A minibinder for a Burkholderiales head-to-tail stopper

The target was the head-to-tail stopper from Burkholderiales.

Target sequence: MSFRRPQTVRTRLAGYRERGHWVNGEPGPDKTIQASVQPAKAGDYDQLQVHPEGRRVRAAVRIYTSADLVVAGQDWTNGDRLVWGVGPLVGEYLLVGVSPWQSGVIPHFRYLAVLLAADEMQ

Starting binder sequence: EPPYPGEYFEDDDYYYVNVSKRKLPENFNMLYLSEDDNYGYYQIYDLDKKKSYYYKFKKIKKEEQ

The two are predicted to dock like this:
Amino acid sequence: MSFRRPQTVRTRLAGYRERGHWVNGEPGPDKTIQASVQPAKAGDYDQLQVHPEGRRVRAAVRIYTSADLVVAGQDWTNGDRLVWGVGPLVGEYLLVGVSPWQSGVIPHFRYLAVLLAADEMQ
Amino acid sequence: EPPYPGEYFEDDDYYYVNVSKRKLPENFNMLYLSEDDNYGYYQIYDLDKKKSYYYKFKKIKKEEQ
């Protein structure tokens, strides 16, 4: 099978704006999904680099799953996070993109998730 | 067009079939190393043993629909 294995997702409830600043949603319950998590490809990194937060990306992964997950908004705030990684790249990977993906007869999604460095400048 | 017997993963364009002499661990994360037209090379981190191993996957292009 396509390496779909149990993966932990830290869910986030919807966020909102208050007085001109963003307020992240509260943490929701962790959930386990069945997903194939693969390293991102060069094209994914190229697209990530053009985003205003792109310089903070330490690593990226593709997540192939039938699970319906919450992708962060265009400013990369408030999305579900995949608990994943190897060595110094262990952390929570924020979901920032989604595309439909067909594998067999059951519809799937391909998510793009990023591990962000701490904001050291602004 | 069905998945190959044995261990494999897939993306939008290819099936990647494990052709290494070693089976994949039950719990693992993968890192990209390199690839050519025929093979993908990945580091597989065994989450239980906390050790990494190098794996070779044969790339098999998916048929167009």

Every structure and every judgment of binding here came from computation, not measurement.

The binder was first altered by two mutations, Glu1 to Gln and Asp12 to Glu, and its predicted grip tightened. Position 1 had no steady target contact in either form. Glu12 kept the salt bridges to target Arg62 and Arg110 and the hydrogen bond to Tyr64, but rested against Tyr64 and Trp101 instead of Arg110. Its extra methylene plausibly helped it reach these rings, though neither mutation was tested alone. This mutant became the parent, the design on which further mutations were made and judged.

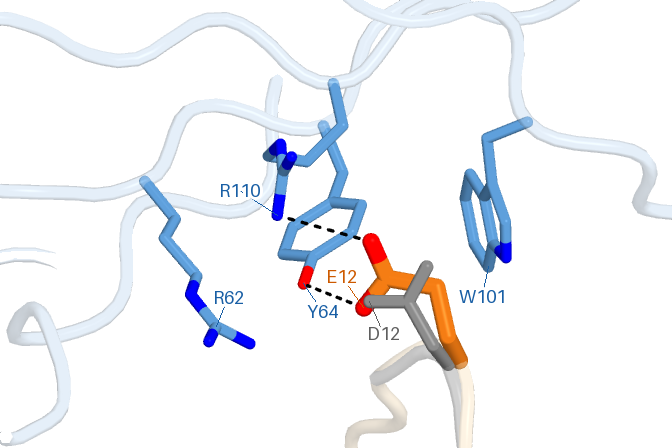
Asp12 to Glu, with the old side chain gray, the new one orange, and target Arg62, Tyr64, Trp101 and Arg110 blue. Only one of the repeated predictions is pictured each time, with dashes for its possible hydrogen bonds; some don't hold up in repeat predictions, and the text doesn't count them.

Given Phe28 to Val, binding was expected to diminish. The phenylalanine, on the binder's third strand, had lain against target Phe3 and Arg5, whereas the smaller valine reached only Phe3. Neighboring binder Asn29 also lost its hydrogen bond to target Trp84. The parent was kept.

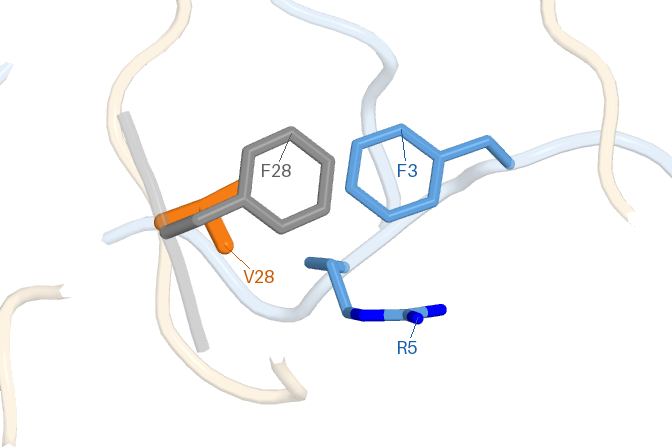
Phe28 to Val, with target Phe3 and Arg5.

A mutant carrying Glu10 to Leu, Asp11 to Phe and Pro25 to Tyr fell far below the parent in predicted binding and was discarded. Glu10 had contacted target Gln38 and Trp101, Asp11 had only grazed the target, and Pro25 had made no steady contact. The mutant could not be placed reliably on the target, so its contacts were unknown and no single mutation could be blamed.

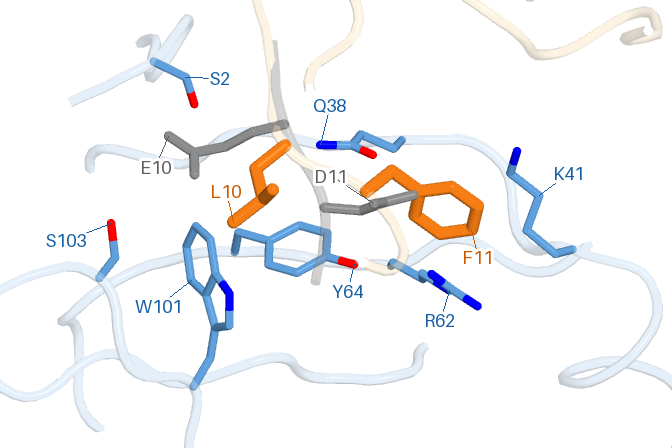
Glu10 to Leu and Asp11 to Phe, laid onto the parent's pose, with target residues including Gln38, Tyr64 and Trp101.

For Tyr8 to Ser, Glu10 to Asn and Met30 to Trp together, the computed verdict was a greatly impaired binder. Ser8 exchanged packing against target Ser2 for a backbone hydrogen bond, and Asn10 no longer reached target Trp101. Trp30 kept methionine's contacts with target Gln38 and Pro39, adding Phe3, Trp84 and a hydrogen bond to the Val37 backbone. Broader contact did not ensure a better prediction, and the parent stood.

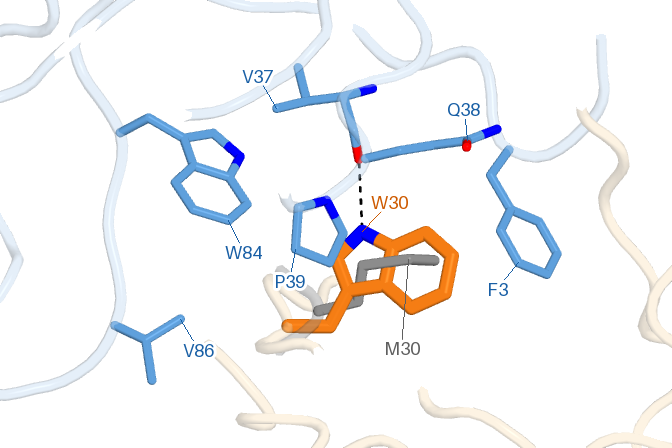
Met30 to Trp, with target Phe3, Val37, Gln38, Pro39, Trp84 and Val86.

When the binder took on Asn18 to Leu and Asn29 to Met, the result was a predicted loss of binding. Position 18 had no steady target contact before or after. Asn29 had hydrogen-bonded to target Trp84 and the Gly85 backbone, whereas methionine simply lay against those residues and Val86. The lost bonds may have mattered in this setting. Neither mutation was retained.

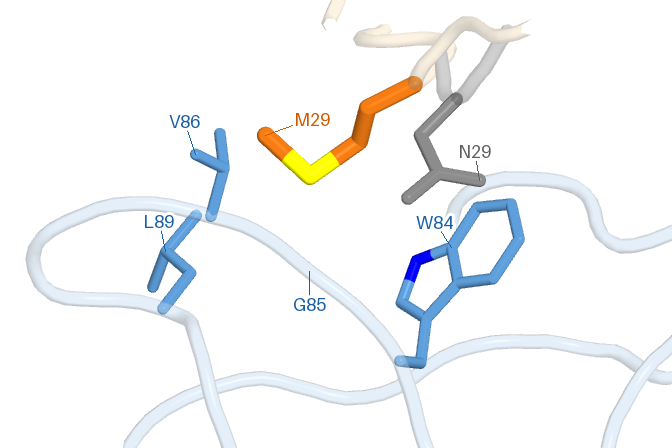
Asn29 to Met, with target Trp84, Gly85, Val86 and Leu89.

Changing Glu10 to Asp left the modelled grip about as it was. The shorter acid preserved both the backbone hydrogen bond with target Gln38 and the contact with Trp101, suggesting some tolerance for length here. Glu10 stayed.

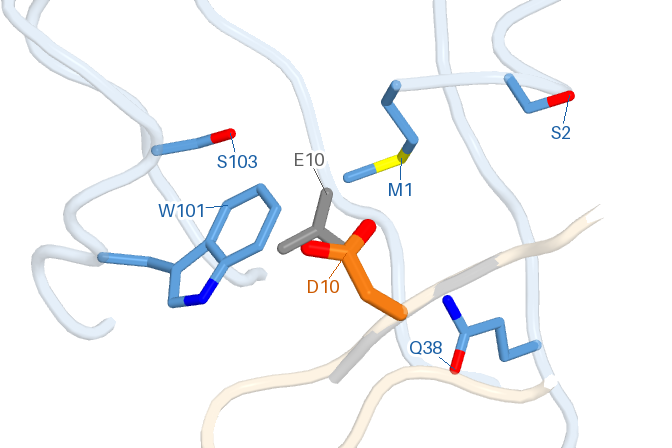
Glu10 to Asp, with target Met1, Ser2, Gln38, Trp101 and Ser103.

With Leu24 to Met, binding was expected to improve. Both side chains touched target Phe3 from a binder loop, but in the mutant, binder Phe9 and Phe57 also closed against Phe3, and Tyr8 formed a backbone-to-backbone hydrogen bond with it. The flexible, unbranched methionine may have let that ring settle more fully into the binder. This mutant became the parent.

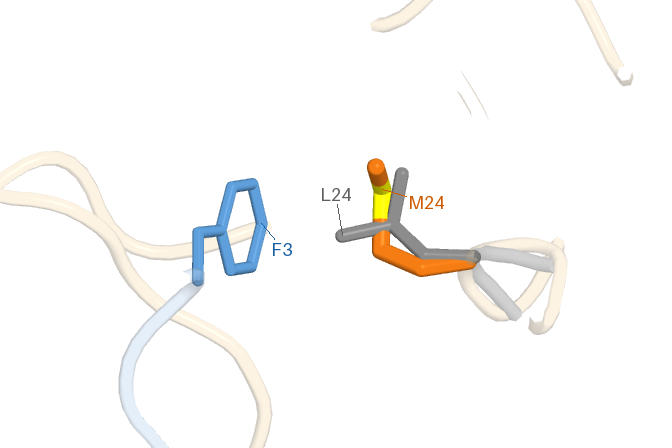
Leu24 to Met, with target Phe3.

The binder carrying Tyr8 to Ala roughly matched the parent in predicted binding. Tyr8 had made backbone hydrogen bonds with target Met1 and Phe3 and leaned on Met1 and Ser2, while alanine only brushed Ser2 and Phe3. The contacts did not explain why so little changed. Tyr8 was kept.

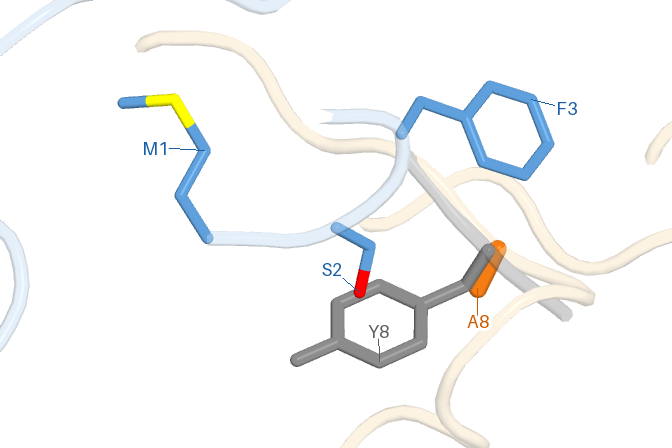
Tyr8 to Ala, with target Met1, Ser2 and Phe3.

For Lys62 to Val, the computed verdict was an equivalent binder. The lysine had only skimmed target Trp101, and valine made no steady contact, so there was apparently little to lose. The mutation was not adopted.

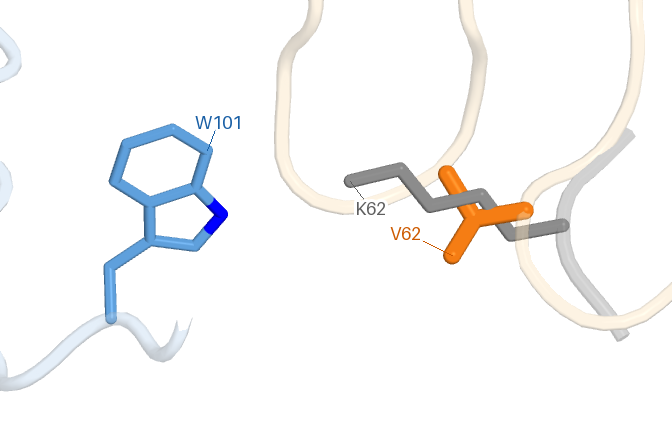
Lys62 to Val, with target Trp101.

Taking on Pro2 to Met, Gly6 to Tyr and Met30 to Trp brought a large predicted loss of binding. Position 2 lost a faint contact with target Met1, while Tyr6 kept the backbone hydrogen bond to it. Trp30 pressed against target Phe3, Gln38 and Pro39, where methionine had sat lightly, but binder Phe28 lost Phe3 and Glu12 lost its salt bridge to target Arg110. The bulky indole may have displaced its neighbors, although it was not tested alone. The parent remained.

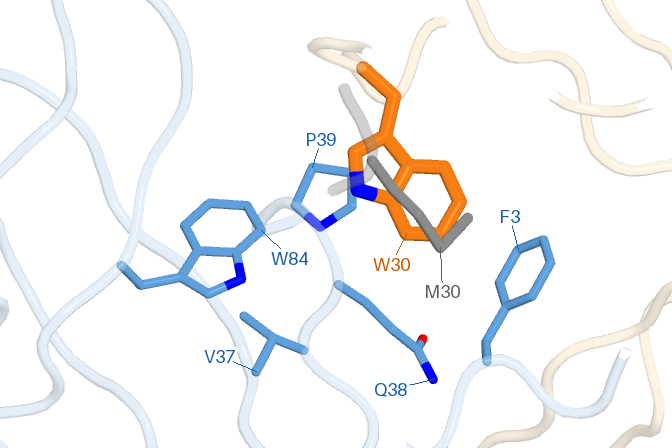
Met30 to Trp, with target Phe3, Val37, Gln38, Pro39 and Trp84.

The binder was next altered by Glu10 to Gln, Phe28 to Ile and Tyr32 to Met, and its predicted grip loosened greatly. Gln10 kept target Gln38 and Trp101 but lost a hydrogen bond to Ser103. Ile28 held target Phe3 but let go of Arg5, and Met32 still met target Pro39. The change at position 28 echoed the earlier valine, though the blame could not be apportioned. All three were dropped.

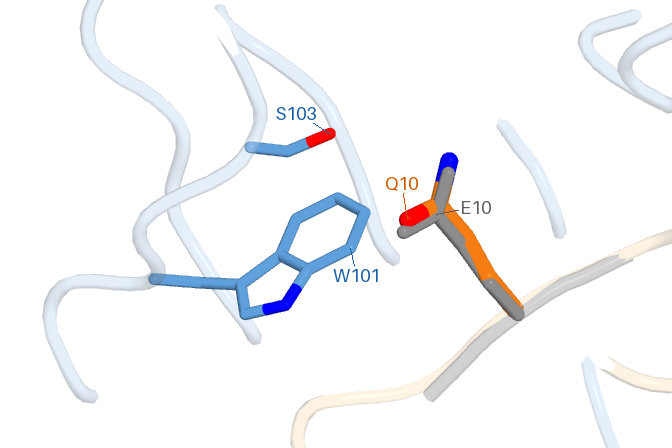
Glu10 to Gln, with target Trp101 and Ser103.

Given Asn29 to Val and Met30 to Asp, much weaker binding was expected. Val29 touched target Trp84 and Gly85 without asparagine's hydrogen bonds. Asp30 lay against target Pro39, in a largely nonpolar patch that methionine had grazed. Stripping water from a carboxylate there was probably costly, but the two effects were not separated. The mutant was set aside.

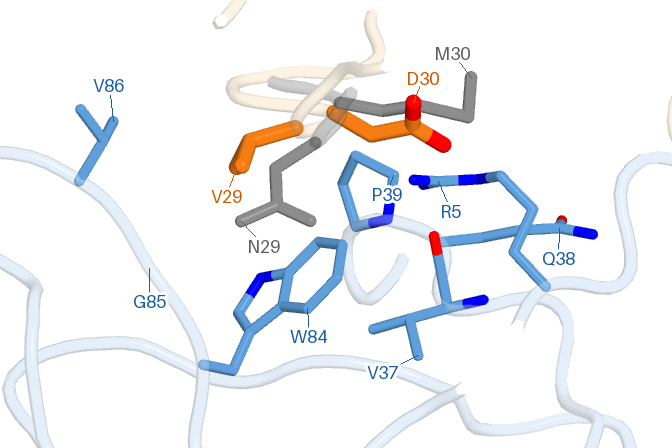
Asn29 to Val and Met30 to Asp, with target residues including Pro39, Trp84 and Gly85.

The mutant carrying Phe28 to Glu trailed the parent by a wide margin in predicted binding. Although an acid might have paired with target Arg5, glutamate lost that residue and touched only Phe3. Binder Asn29 also lost its hydrogen bonds to target Trp84 and Gly85. The site seemed to prefer a broad aromatic face to an opposite charge, and Phe28 stayed.

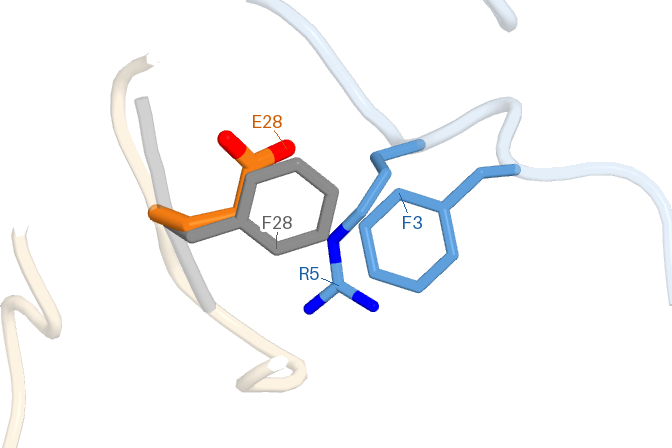
Phe28 to Glu, with target Phe3 and Arg5.

For Leu33 to Arg, the computed verdict was an improved binder. Neither residue made a steady target contact from this third-strand position, so the contacts offered no explanation for the gain. The mutant became the parent.

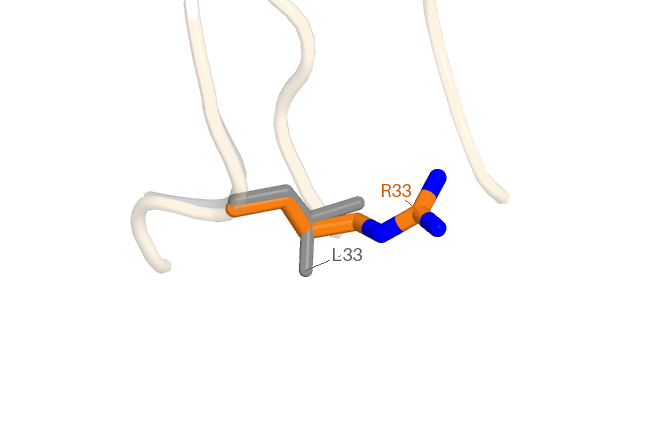
Leu33 to Arg, with no target residue close enough to be drawn.

When this parent took on Asn29 to Met alone, the result was a predicted loss of binding. Methionine rested on target Trp84 and Gly85 but gave up the hydrogen bonds to them. Binder Arg33 gained contact with target Pro39 as binder Tyr32 lost it, and binder Tyr16 lost a hydrogen bond to target Lys41. In this background, packing apparently did not repay the polar contacts. The parent was unchanged.

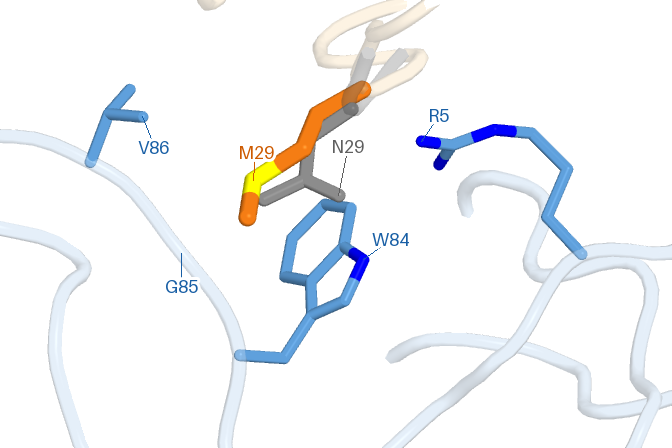
Asn29 to Met, with target Arg5, Trp84, Gly85 and Val86.

Phe28 to Val was then made in the current parent, and the modelled grip loosened sharply. Valine again kept target Phe3 but lost Arg5, including a backbone hydrogen bond. Binder Glu26 picked up a backbone hydrogen bond to Arg5, evidently without replacing what the ring had supplied. The mutation was rejected.

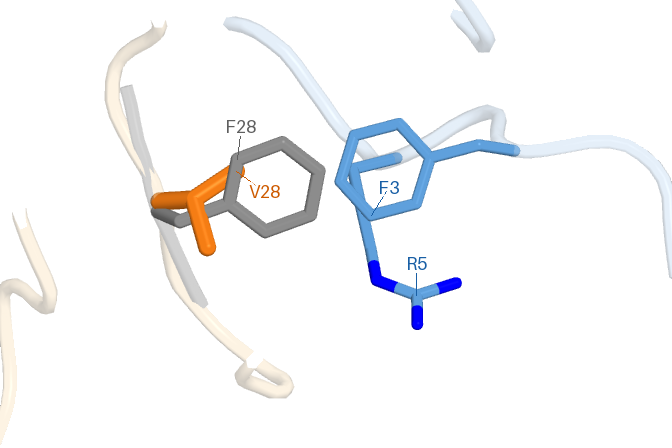
Phe28 to Val, with target Phe3 and Arg5.

Given Glu26 to Asp, binding was expected to be essentially unaltered. Either acid only brushed target Arg5. Binder Asn27 gained a hydrogen bond to Arg5 while binder Gly6 lost one to target Met1, changes that may have offset each other. Glu26 was retained.

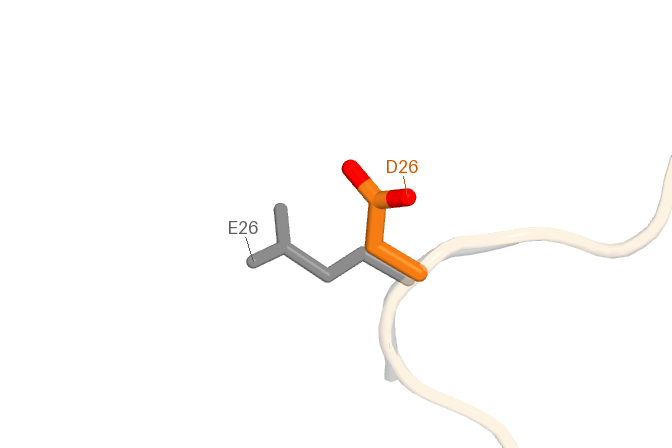
Glu26 to Asp, with no target residue near enough to be drawn.

A mutant carrying Glu7 to Asp, Asn29 to Met and Tyr42 to Phe outperformed the parent in predicted binding and replaced it. Asp7 kept target Phe3 but released Met1, as did binder Gly6 and Tyr8. Met29 lay against target Trp84, Gly85 and Val86 without hydrogen bonds, and Phe42 preserved the ring contact with target Pro39. Elsewhere, binder Asp13 gained a salt bridge to target Lys41, and binder Leu31 reached target Leu89. Since Met29 alone had been unfavorable, the gain presumably depended on one or both accompanying mutations.

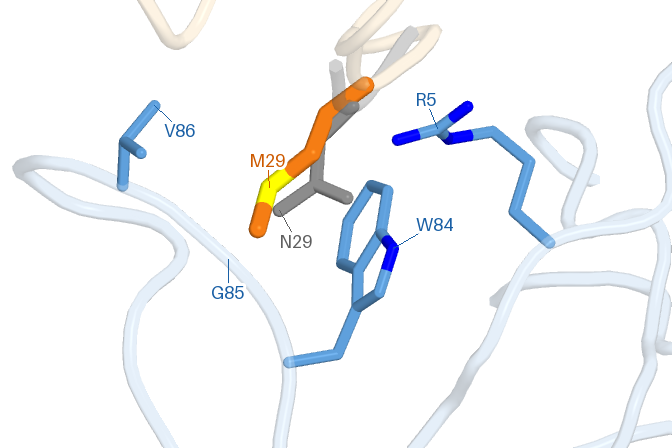
Asn29 to Met, with target Arg5, Trp84, Gly85 and Val86.

For Lys62 to Trp, the computed verdict was a severely impaired binder. Where lysine had skimmed target Trp101, tryptophan settled on Val105 and Ile106, while binder Asp7 lost target Phe3 and binder Phe42 lost target Pro39. The new peripheral contact may have drawn the binder out of its fit. Lys62 was kept.

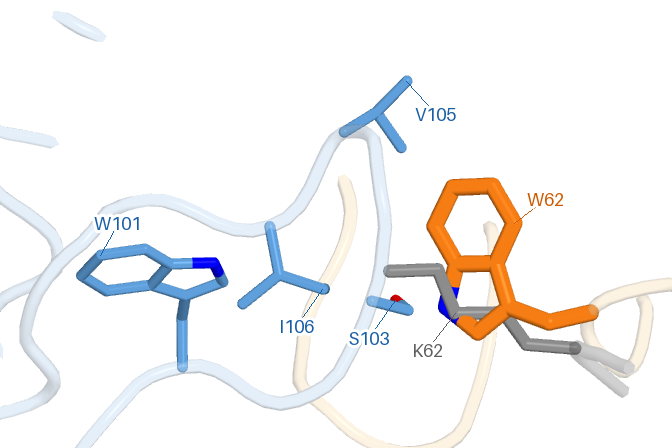
Lys62 to Trp, with target Trp101, Ser103, Val105 and Ile106.

The best design overall thus carried Glu1 to Gln, Glu7 to Asp, Asp12 to Glu, Leu24 to Met, Asn29 to Met, Leu33 to Arg and Tyr42 to Phe. It was predicted to bind far better than the starting binder, through a confidently modelled interface.

Final binder sequence: QPPYPGDYFEDEDYYYVNVSKRKMPENFMMLYRSEDDNYGYFQIYDLDKKKSYYYKFKKIKKEEQ

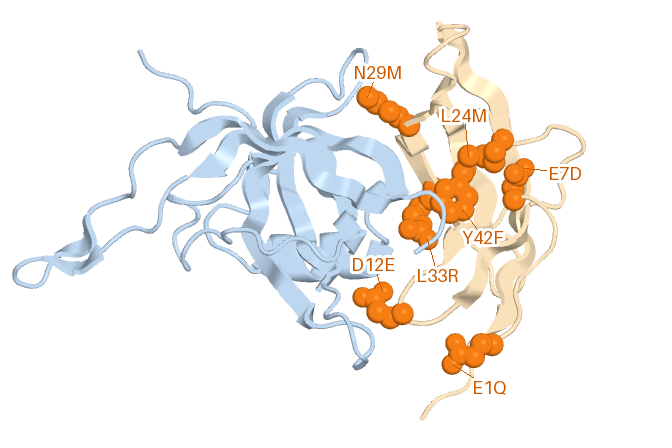
The final complex, with the target pale blue, the binder pale orange, and side chains that differ from the start as orange spheres.

Against this target, the predictions favored a nonpolar enclosure for target Phe3, built mainly from binder Phe9, Met24, Phe28, Met30 and Phe57. The clearest preference was for phenylalanine at position 28, spanning target Phe3 and Arg5, since every mutant that replaced it fared worse. At position 24, methionine was preferred to leucine. Further nonpolar contacts joined binder Met30 and Phe42 to target Pro39, and binder Met29, Leu31, Tyr32 and Tyr45 to the target stretch from Trp84 to Leu89. Position 29 depended on context, with hydrogen-bonding asparagine favored except when methionine arrived alongside Asp7 and Phe42.

The favored designs also kept an acidic run at binder positions 10 to 13. Glu12 bridged target Arg62 and Arg110, Asp11 and Asp13 paired with target Lys41 in the final complex, and position 10 accepted either acid. Arginine was preferred to leucine at position 33 and eventually reached the backbone of target Pro39, despite the like charge of Lys41 nearby. The predictions argued against small or acidic residues at position 28 and tryptophan at 62. Less certainly, because the mutations came in groups, they also disfavored tryptophan or aspartate at position 30 and removal of the charge at position 10.